Reshaping a nanobody against a bacterial nuclear transport factor 2 family protein

The starting design is a nanobody that sets all three CDR loops and part of its framework against a helix and neighboring strands of the target, a bacterial nuclear transport factor 2 family protein. Every structure and outcome here is computed, and none comes from a binding measurement.

Target sequence: MKAEELAKAWIEGWNAGRPDEIPLAENFVHKSPFGEVRGRSKYLEWVKPLAAENVTDLRVQRLMGSDQEAVIHFIMMTPNGPVDCCDWVVCNDGQISAIHSFYDASGLDTSG

Starting nanobody: EVQLVESGGGLVQAGGSLRLSCVASGITLSLYGNAWYRQPPGNERDWVATIPGNLPYYADSVKGRFTVSRDNAKNTLYLQMNSLEPEDTATYYCWDVPNDIWGQGTLVTVSS

Computed backbone of the complex, before any changes:
Amino acid sequence: MKAEELAKAWIEGWNAGRPDEIPLAENFVHKSPFGEVRGRSKYLEWVKPLAAENVTDLRVQRLMGSDQEAVIHFIMMTPNGPVDCCDWVVCNDGQISAIHSFYDASGLDTSG
Amino acid sequence: EVQLVESGGGLVQAGGSLRLSCVASGITLSLYGNAWYRQPPGNERDWVATIPGNLPYYADSVKGRFTVSRDNAKNTLYLQMNSLEPEDTATYYCWDVPNDIWGQGTLVTVSS
């Protein structure tokens, strides 16, 4: 499975509320503007309850890739409005080994 | 020494409110994500609320009644619990996702 197909599976799995069906490697790393988490199991434990009880609406705009890497631009629909996102997808042996998510975090500022 | 310490639990009548605190020491609470879970007596741990960055998500059973927040200056995660019901009786735990650290819990008992 090439990186573009895996990038589509990433978005489709989230939109279906089934992130556990996405082909994630055991050493999967998810990175966002707020930091990172390592490990498929930990990531899924973190996201599965959220995905089960909340609606995810990710609208793909553009996708580009090679055999091992892809970048997918999508709009994430949230209660606070749409968020423009780019995910850099890294793949190995037909699985996603890393996602690095880029988006404007200024509207989500955590300053206390 | 690295730990998360929950406080603010206690006995409260149905309809009442409590505010739980989770103070981190030895680490900085991860902006990537933090969560509250609860374990009712004799049952498994259930998801309550998750806050990736500053964007809170809730279990359906607590939506509109509970509010999760984080004060980065105090290195503290909060859970404001309003309109408490007897079904909210549980030990409440906080989780710092990337470091995979759980607190020891604080007991909340809601009397009818």

Numbering is sequential along each chain, with no antibody scheme applied. In CDR1, binder L31 and Y32 meet target F34 and the strands beside it. Binder Y32, T50, P52, W95 and V97 surround W46 on the target's helix, while framework W47 rests on target P49, L50 and E53. Each candidate adds substitutions to the running best, initially this design, and is compared with it.

Y32R + A59G comes out far behind in the prediction, with no reliable pose. Binder Y32 hydrogen-bonds to target H30, pairs backbones with F34 and lies against G35, E36, V37 and W46. A flexible, charged arginine probably replaces that flat ring poorly, though removing the methyl of CDR2 A59, which only grazes target E53, may also matter.

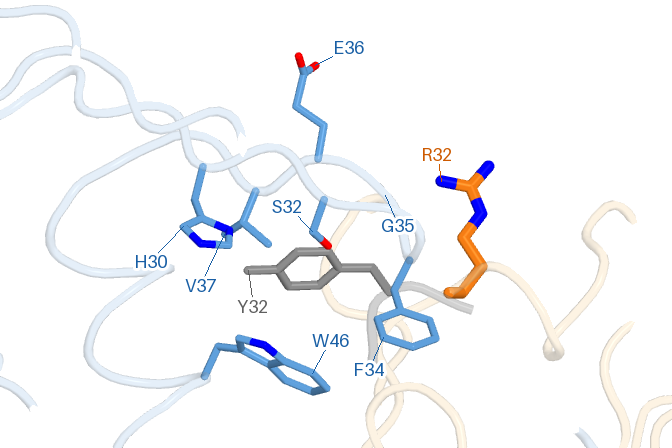
Y32R near target H30, F34, V37 and W46, with the old side chain gray, the new one orange and target residues blue. The close-ups each come from a single predicted structure, whose polar contacts are dashed; the discussion ignores those that don't recur across predictions.

N54K + V97I is expected to reduce affinity sharply. In CDR2, binder N54 hydrogen-bonds to the backbone of target D109 and touches T110; in CDR3, V97 sits against target W46. Both replacements are larger and might fit badly, but the candidate has no dependable pose in which to check.

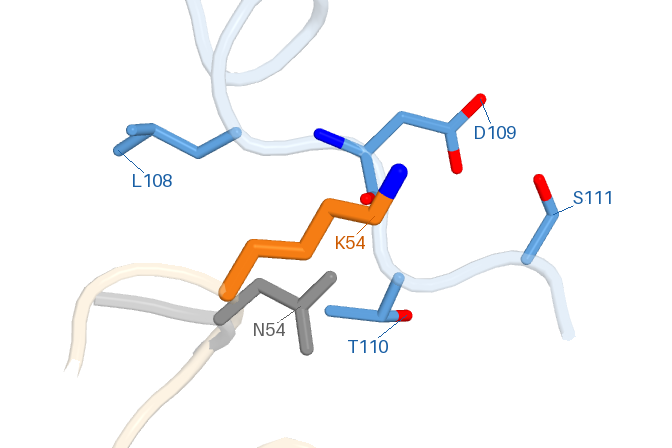
N54K, overlaid on the earlier pose, near target L108, D109 and T110.

With N54H + W95E, the modelled interface deteriorates severely, leaving the placement uncertain. Besides changing the contact with target D109, this removes a CDR3 tryptophan lying on target E45 and W46. Glutamate offers less nonpolar surface and could be repelled by E45.

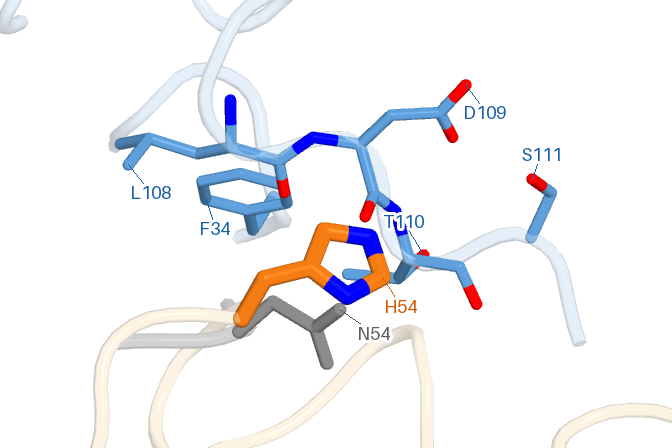
N54H, overlaid on the earlier pose, near target F34, L108, D109 and T110.

T50I + Y58F also falls far behind in the prediction and finds no convincing pose. In CDR2, binder T50 fits against target W46 and L50, while Y58 just brushes target N54. Isoleucine suits such greasy neighbors chemically, so its extra bulk may be the problem, although Y58F cannot be excluded.

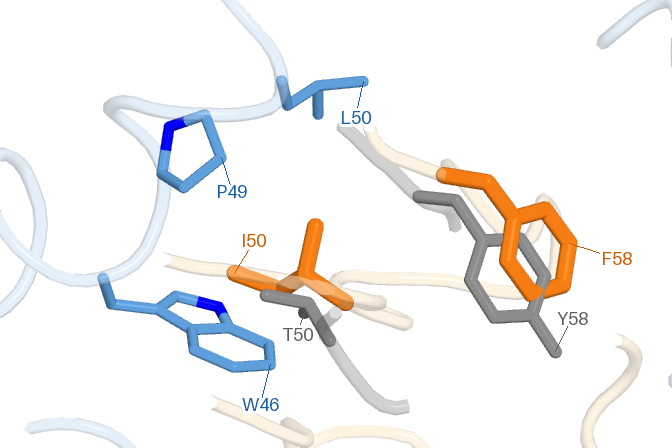
T50I + Y58F near target W46, P49 and L50.

A large drop in affinity is predicted for N34T + N99D, whose pose is unresolved. Binder N34 in CDR1 hardly reaches target W46, and N99 in CDR3 has no lasting target contact, so the contacts do not explain the result.

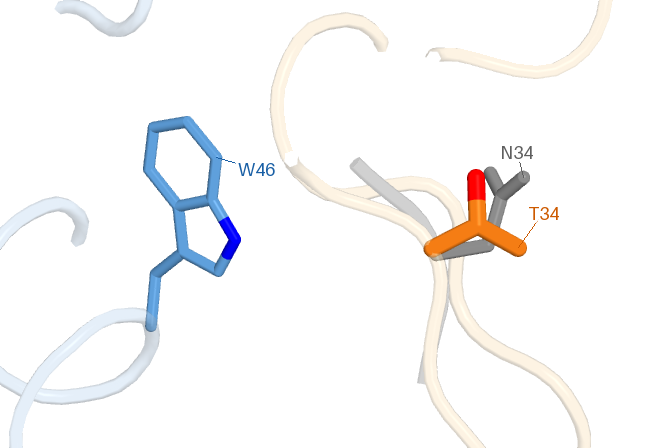
N34T beside target W46.

L55T + V97E is expected to weaken binding greatly, and no trustworthy pose emerges. Binder L55 in CDR2 only skims target N80, but V97 lies on W46. Putting a carboxylate against that ring, where it may lose access to water, is a plausible cost.

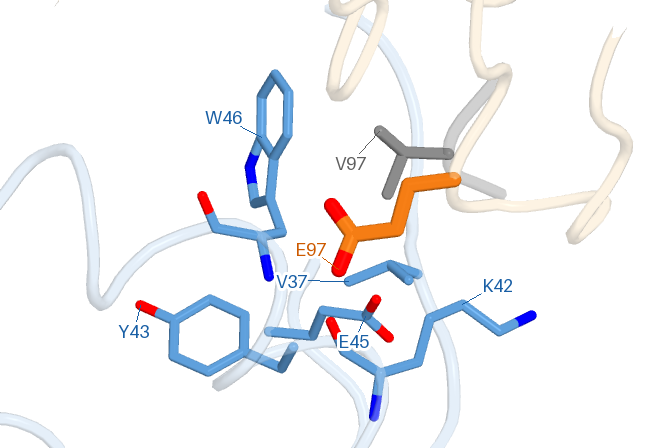
V97E, overlaid on the earlier pose, near target K42, E45 and W46.

P52E + L55I + P98E comes out ahead in the prediction and becomes the running best. Binder P98 made a backbone hydrogen bond to target K42. E98 instead lies along G35 and E36 and bonds to the E36 backbone, while binder V97 takes over the bond to K42. E52 touches target W46 more lightly than proline did, and I55 stays peripheral. The added link to the strand may explain the gain, though the three substitutions are not separated.

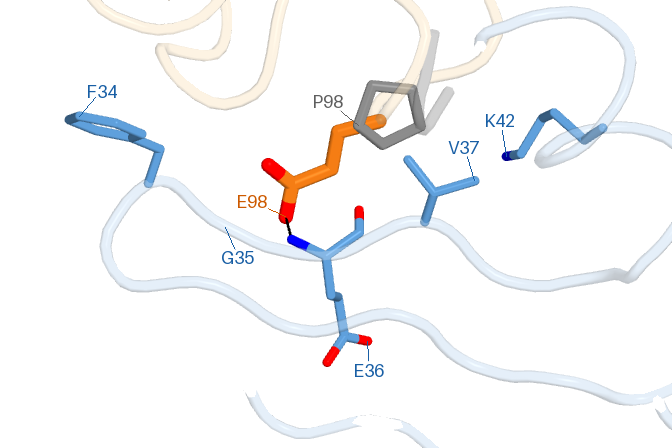
P98E near target G35, E36, V37 and K42.

For G33N + N54H, the modelled interface deteriorates markedly. Binder N33 in CDR1 and E52 now press on target W46, and D100 gains a salt bridge to K42. H54 only grazes target T110, where asparagine had by now only grazed L108 and D109. However, binder L31 loses target F34 and Y32 loses H30, suggesting that the new contacts cannot pay for a disturbed CDR1.

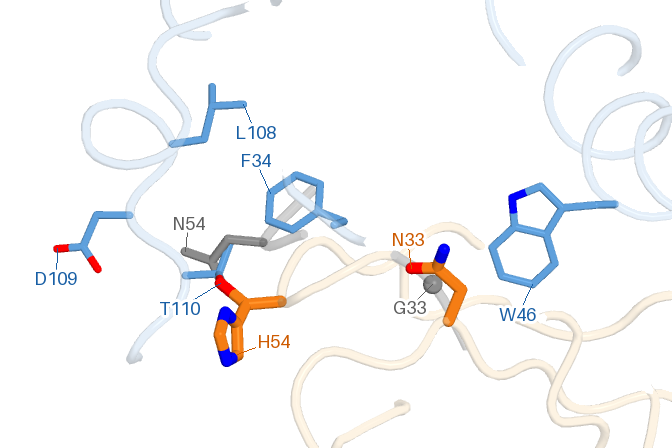
G33N + N54H near target F34, W46, D109 and T110.

Y32F + D100E ends up far behind in the prediction, without a credible pose. Phenylalanine keeps the ring but lacks the hydroxyl available to bond with target H30. Glutamate keeps the charge of CDR3 D100 beside target K42 but lengthens its reach. Even chemically conservative changes can be costly.

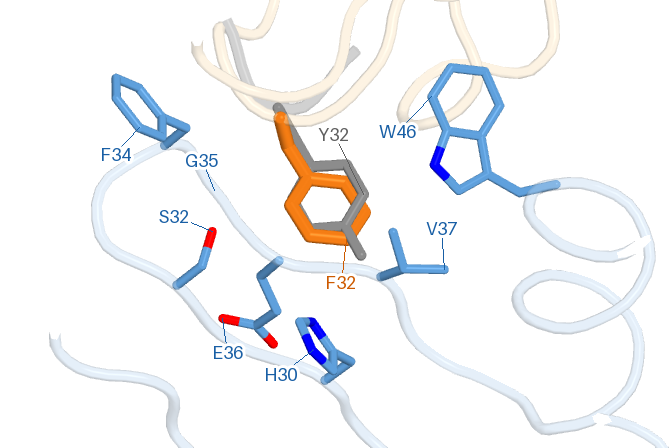
Y32F near target H30, F34, V37 and W46.

L31I + Y32W + I55T is expected to reduce affinity steeply, and its placement is unreliable. Isoleucine changes the shape resting on target F34, and tryptophan may be too broad for the tyrosine's space between H30 and W46. Binder I55 had only faint contact with target T78, P79 and N80.

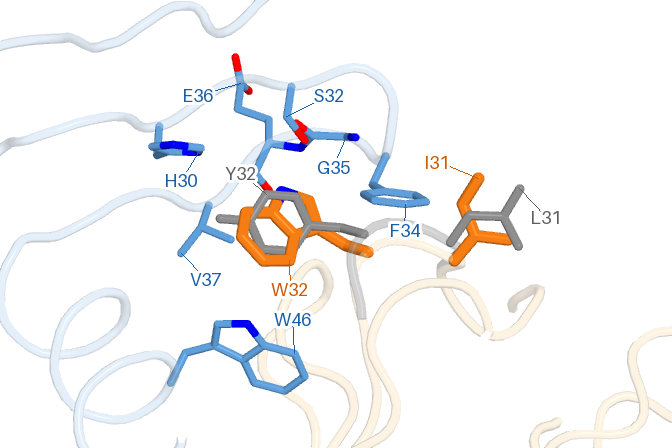
L31I + Y32W near target H30, F34 and W46.

The modelled interface deteriorates badly with L31I + Y32F + N34L. Binder F32 rests on target F34 and V37 but loses the hydrogen bonds to H30 and F34. I31 scarcely reaches target F34, L34 remains marginal at W46, and E98 loses its packing on E36. CDR1 appears to need a precise fit that hydrophobicity alone does not supply.

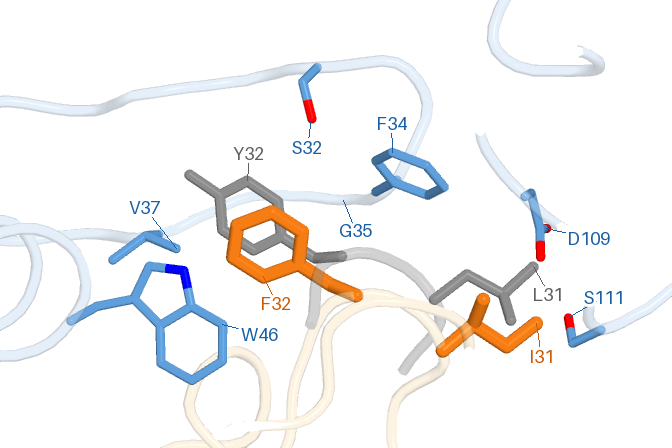
L31I + Y32F near target F34, V37 and W46.

Y32D + G33S comes out far behind in the prediction, with no settled pose. Aspartate is too short to cover the tyrosine's surface and brings negative charge near target E36. Serine adds a side chain where glycine barely met target W46, and either change could unseat the loop.

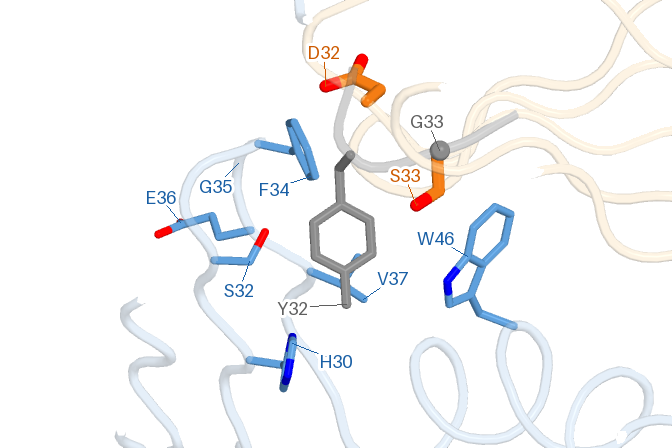
Y32D + G33S, overlaid on the earlier pose, near target H30, E36 and W46.

E52R + I55V + Y57V leaves predicted affinity about level, and the running best stays. Binder R52 skims target W46 and L50 as glutamate did, and V55 has no stable contact. V57 keeps the tyrosine's contact with target L50 but not N54, and framework K63 loses its bond to the target E53 backbone. This part of CDR2 seems tolerant, even of a charge reversal.

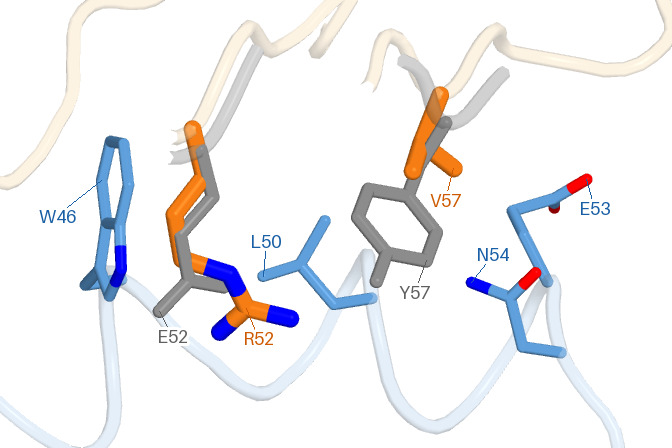
E52R + Y57V near target W46, L50 and N54.

Y32L + E98N is expected to reduce affinity substantially. Binder L32 keeps its backbone bond and packing with target F34 but gives up H30, the G35 to V37 stretch and W46. N98 still bonds to the target E36 backbone, without glutamate's packing. Binder D100 gains a salt bridge to target K42 as V97 loses its bond there. Backbone bonds apparently cannot make up for so much lost side-chain contact.

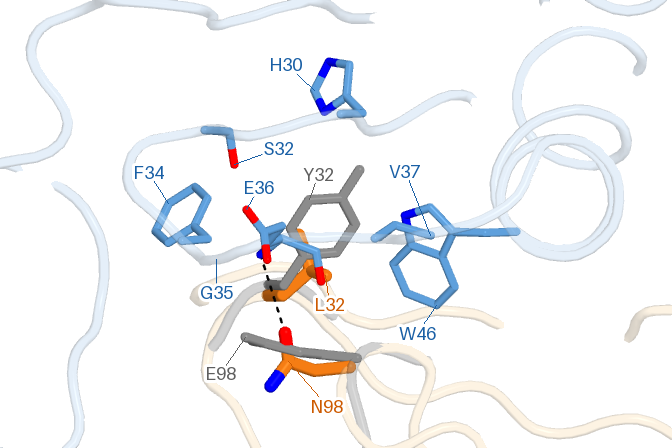
Y32L + E98N near target H30, F34, E36 and W46.

Y32F + Y57R drops far behind in the prediction and yields no firm pose. The hydroxyl near target H30 is again removed, and a charged side chain replaces the ring on target L50 and N54. Recurring losses with F32 implicate that hydroxyl, although it is never tested alone.

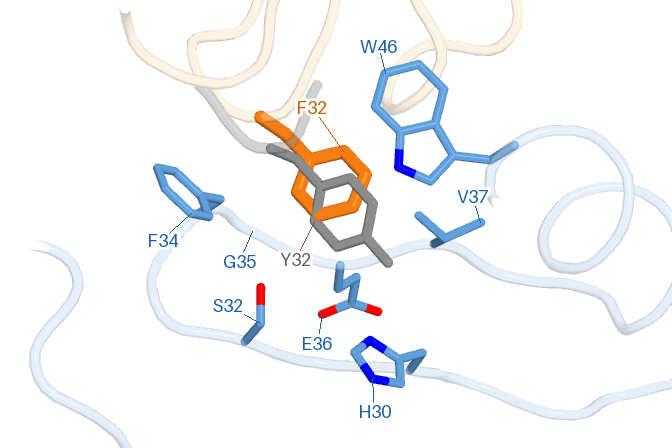
Y32F near target H30, G35, V37 and W46.

With G53S + N54L, the modelled interface improves, and both substitutions join the running best. Two CDR2 positions that hardly touched the target now engage it: S53 meets F34 and hydrogen-bonds to Y103, while L54 nestles against F34, L108 and T110. Binder E52 also gains packing and a hydrogen bond with target W46. Leucine plausibly suits this largely nonpolar patch better than the lysine or histidine tried earlier.

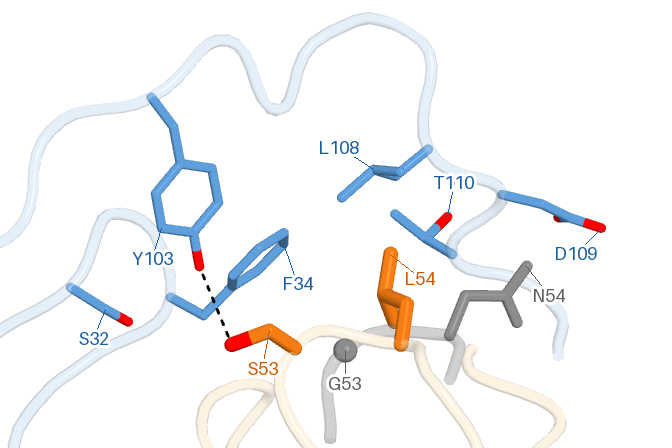
G53S + N54L near target F34, Y103, L108 and T110.

N34T + Y58E is expected to enhance affinity and is carried forward. Binder T34 grazes target W46 as asparagine did, and E58 only brushes target E53, with the tyrosine's faint touch on N54 gone. The hydrogen bonds from binder E52 and K63 disappear, so the contacts do not explain the gain. N34T also appeared in a losing pair, which shows how little one combination says about a single substitution.

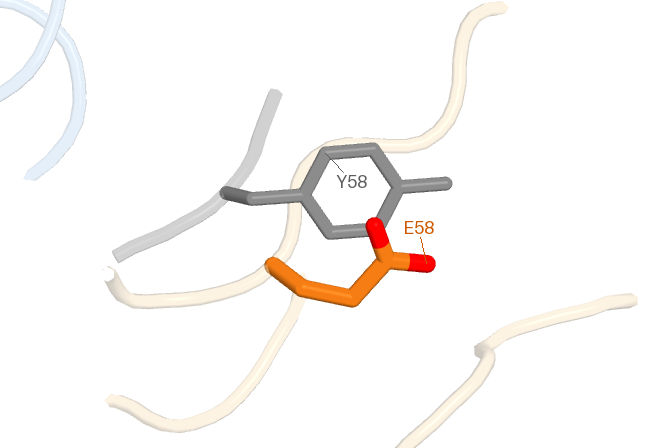
Y58E, with no target residue close enough to be drawn.

The overall best design carries N34T + P52E + G53S + N54L + L55I + Y58E + P98E. It comes out far ahead of the start in the prediction, with a confidently modelled interface.

Final nanobody: EVQLVESGGGLVQAGGSLRLSCVASGITLSLYGTAWYRQPPGNERDWVATIESLIPYEADSVKGRFTVSRDNAKNTLYLQMNSLEPEDTATYYCWDVENDIWGQGTLVTVSS

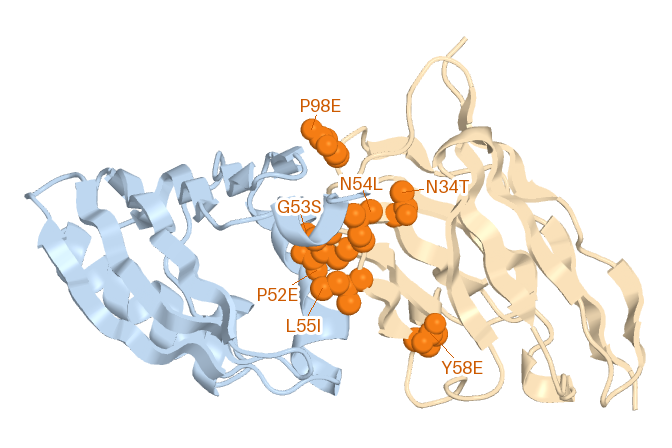
The final complex, with the target pale blue, the binder pale orange and side chains that differ from the start as orange spheres.

The predictions favor tyrosine at binder position 32, bonding to target H30 and spanning the strand toward W46, with L31 beside it on target F34. Every candidate replacing that tyrosine falls far behind, though always with other changes. They also favor largely nonpolar cover for the target's helix: binder A35, T50, W95 and V97 around W46, and W47 on P49 and L50. A small S53 and a hydrophobic L54 suit the patch around target F34 and L108, E98 follows the strand at G35 and E36, and D100 pairs with target K42.

Binder positions 52, 55 and 57 appear to allow more variety. The models argue against enlarging G33 or T50, placing acids at 95 or 97, and trading the fit of CDR1 for a new contact elsewhere.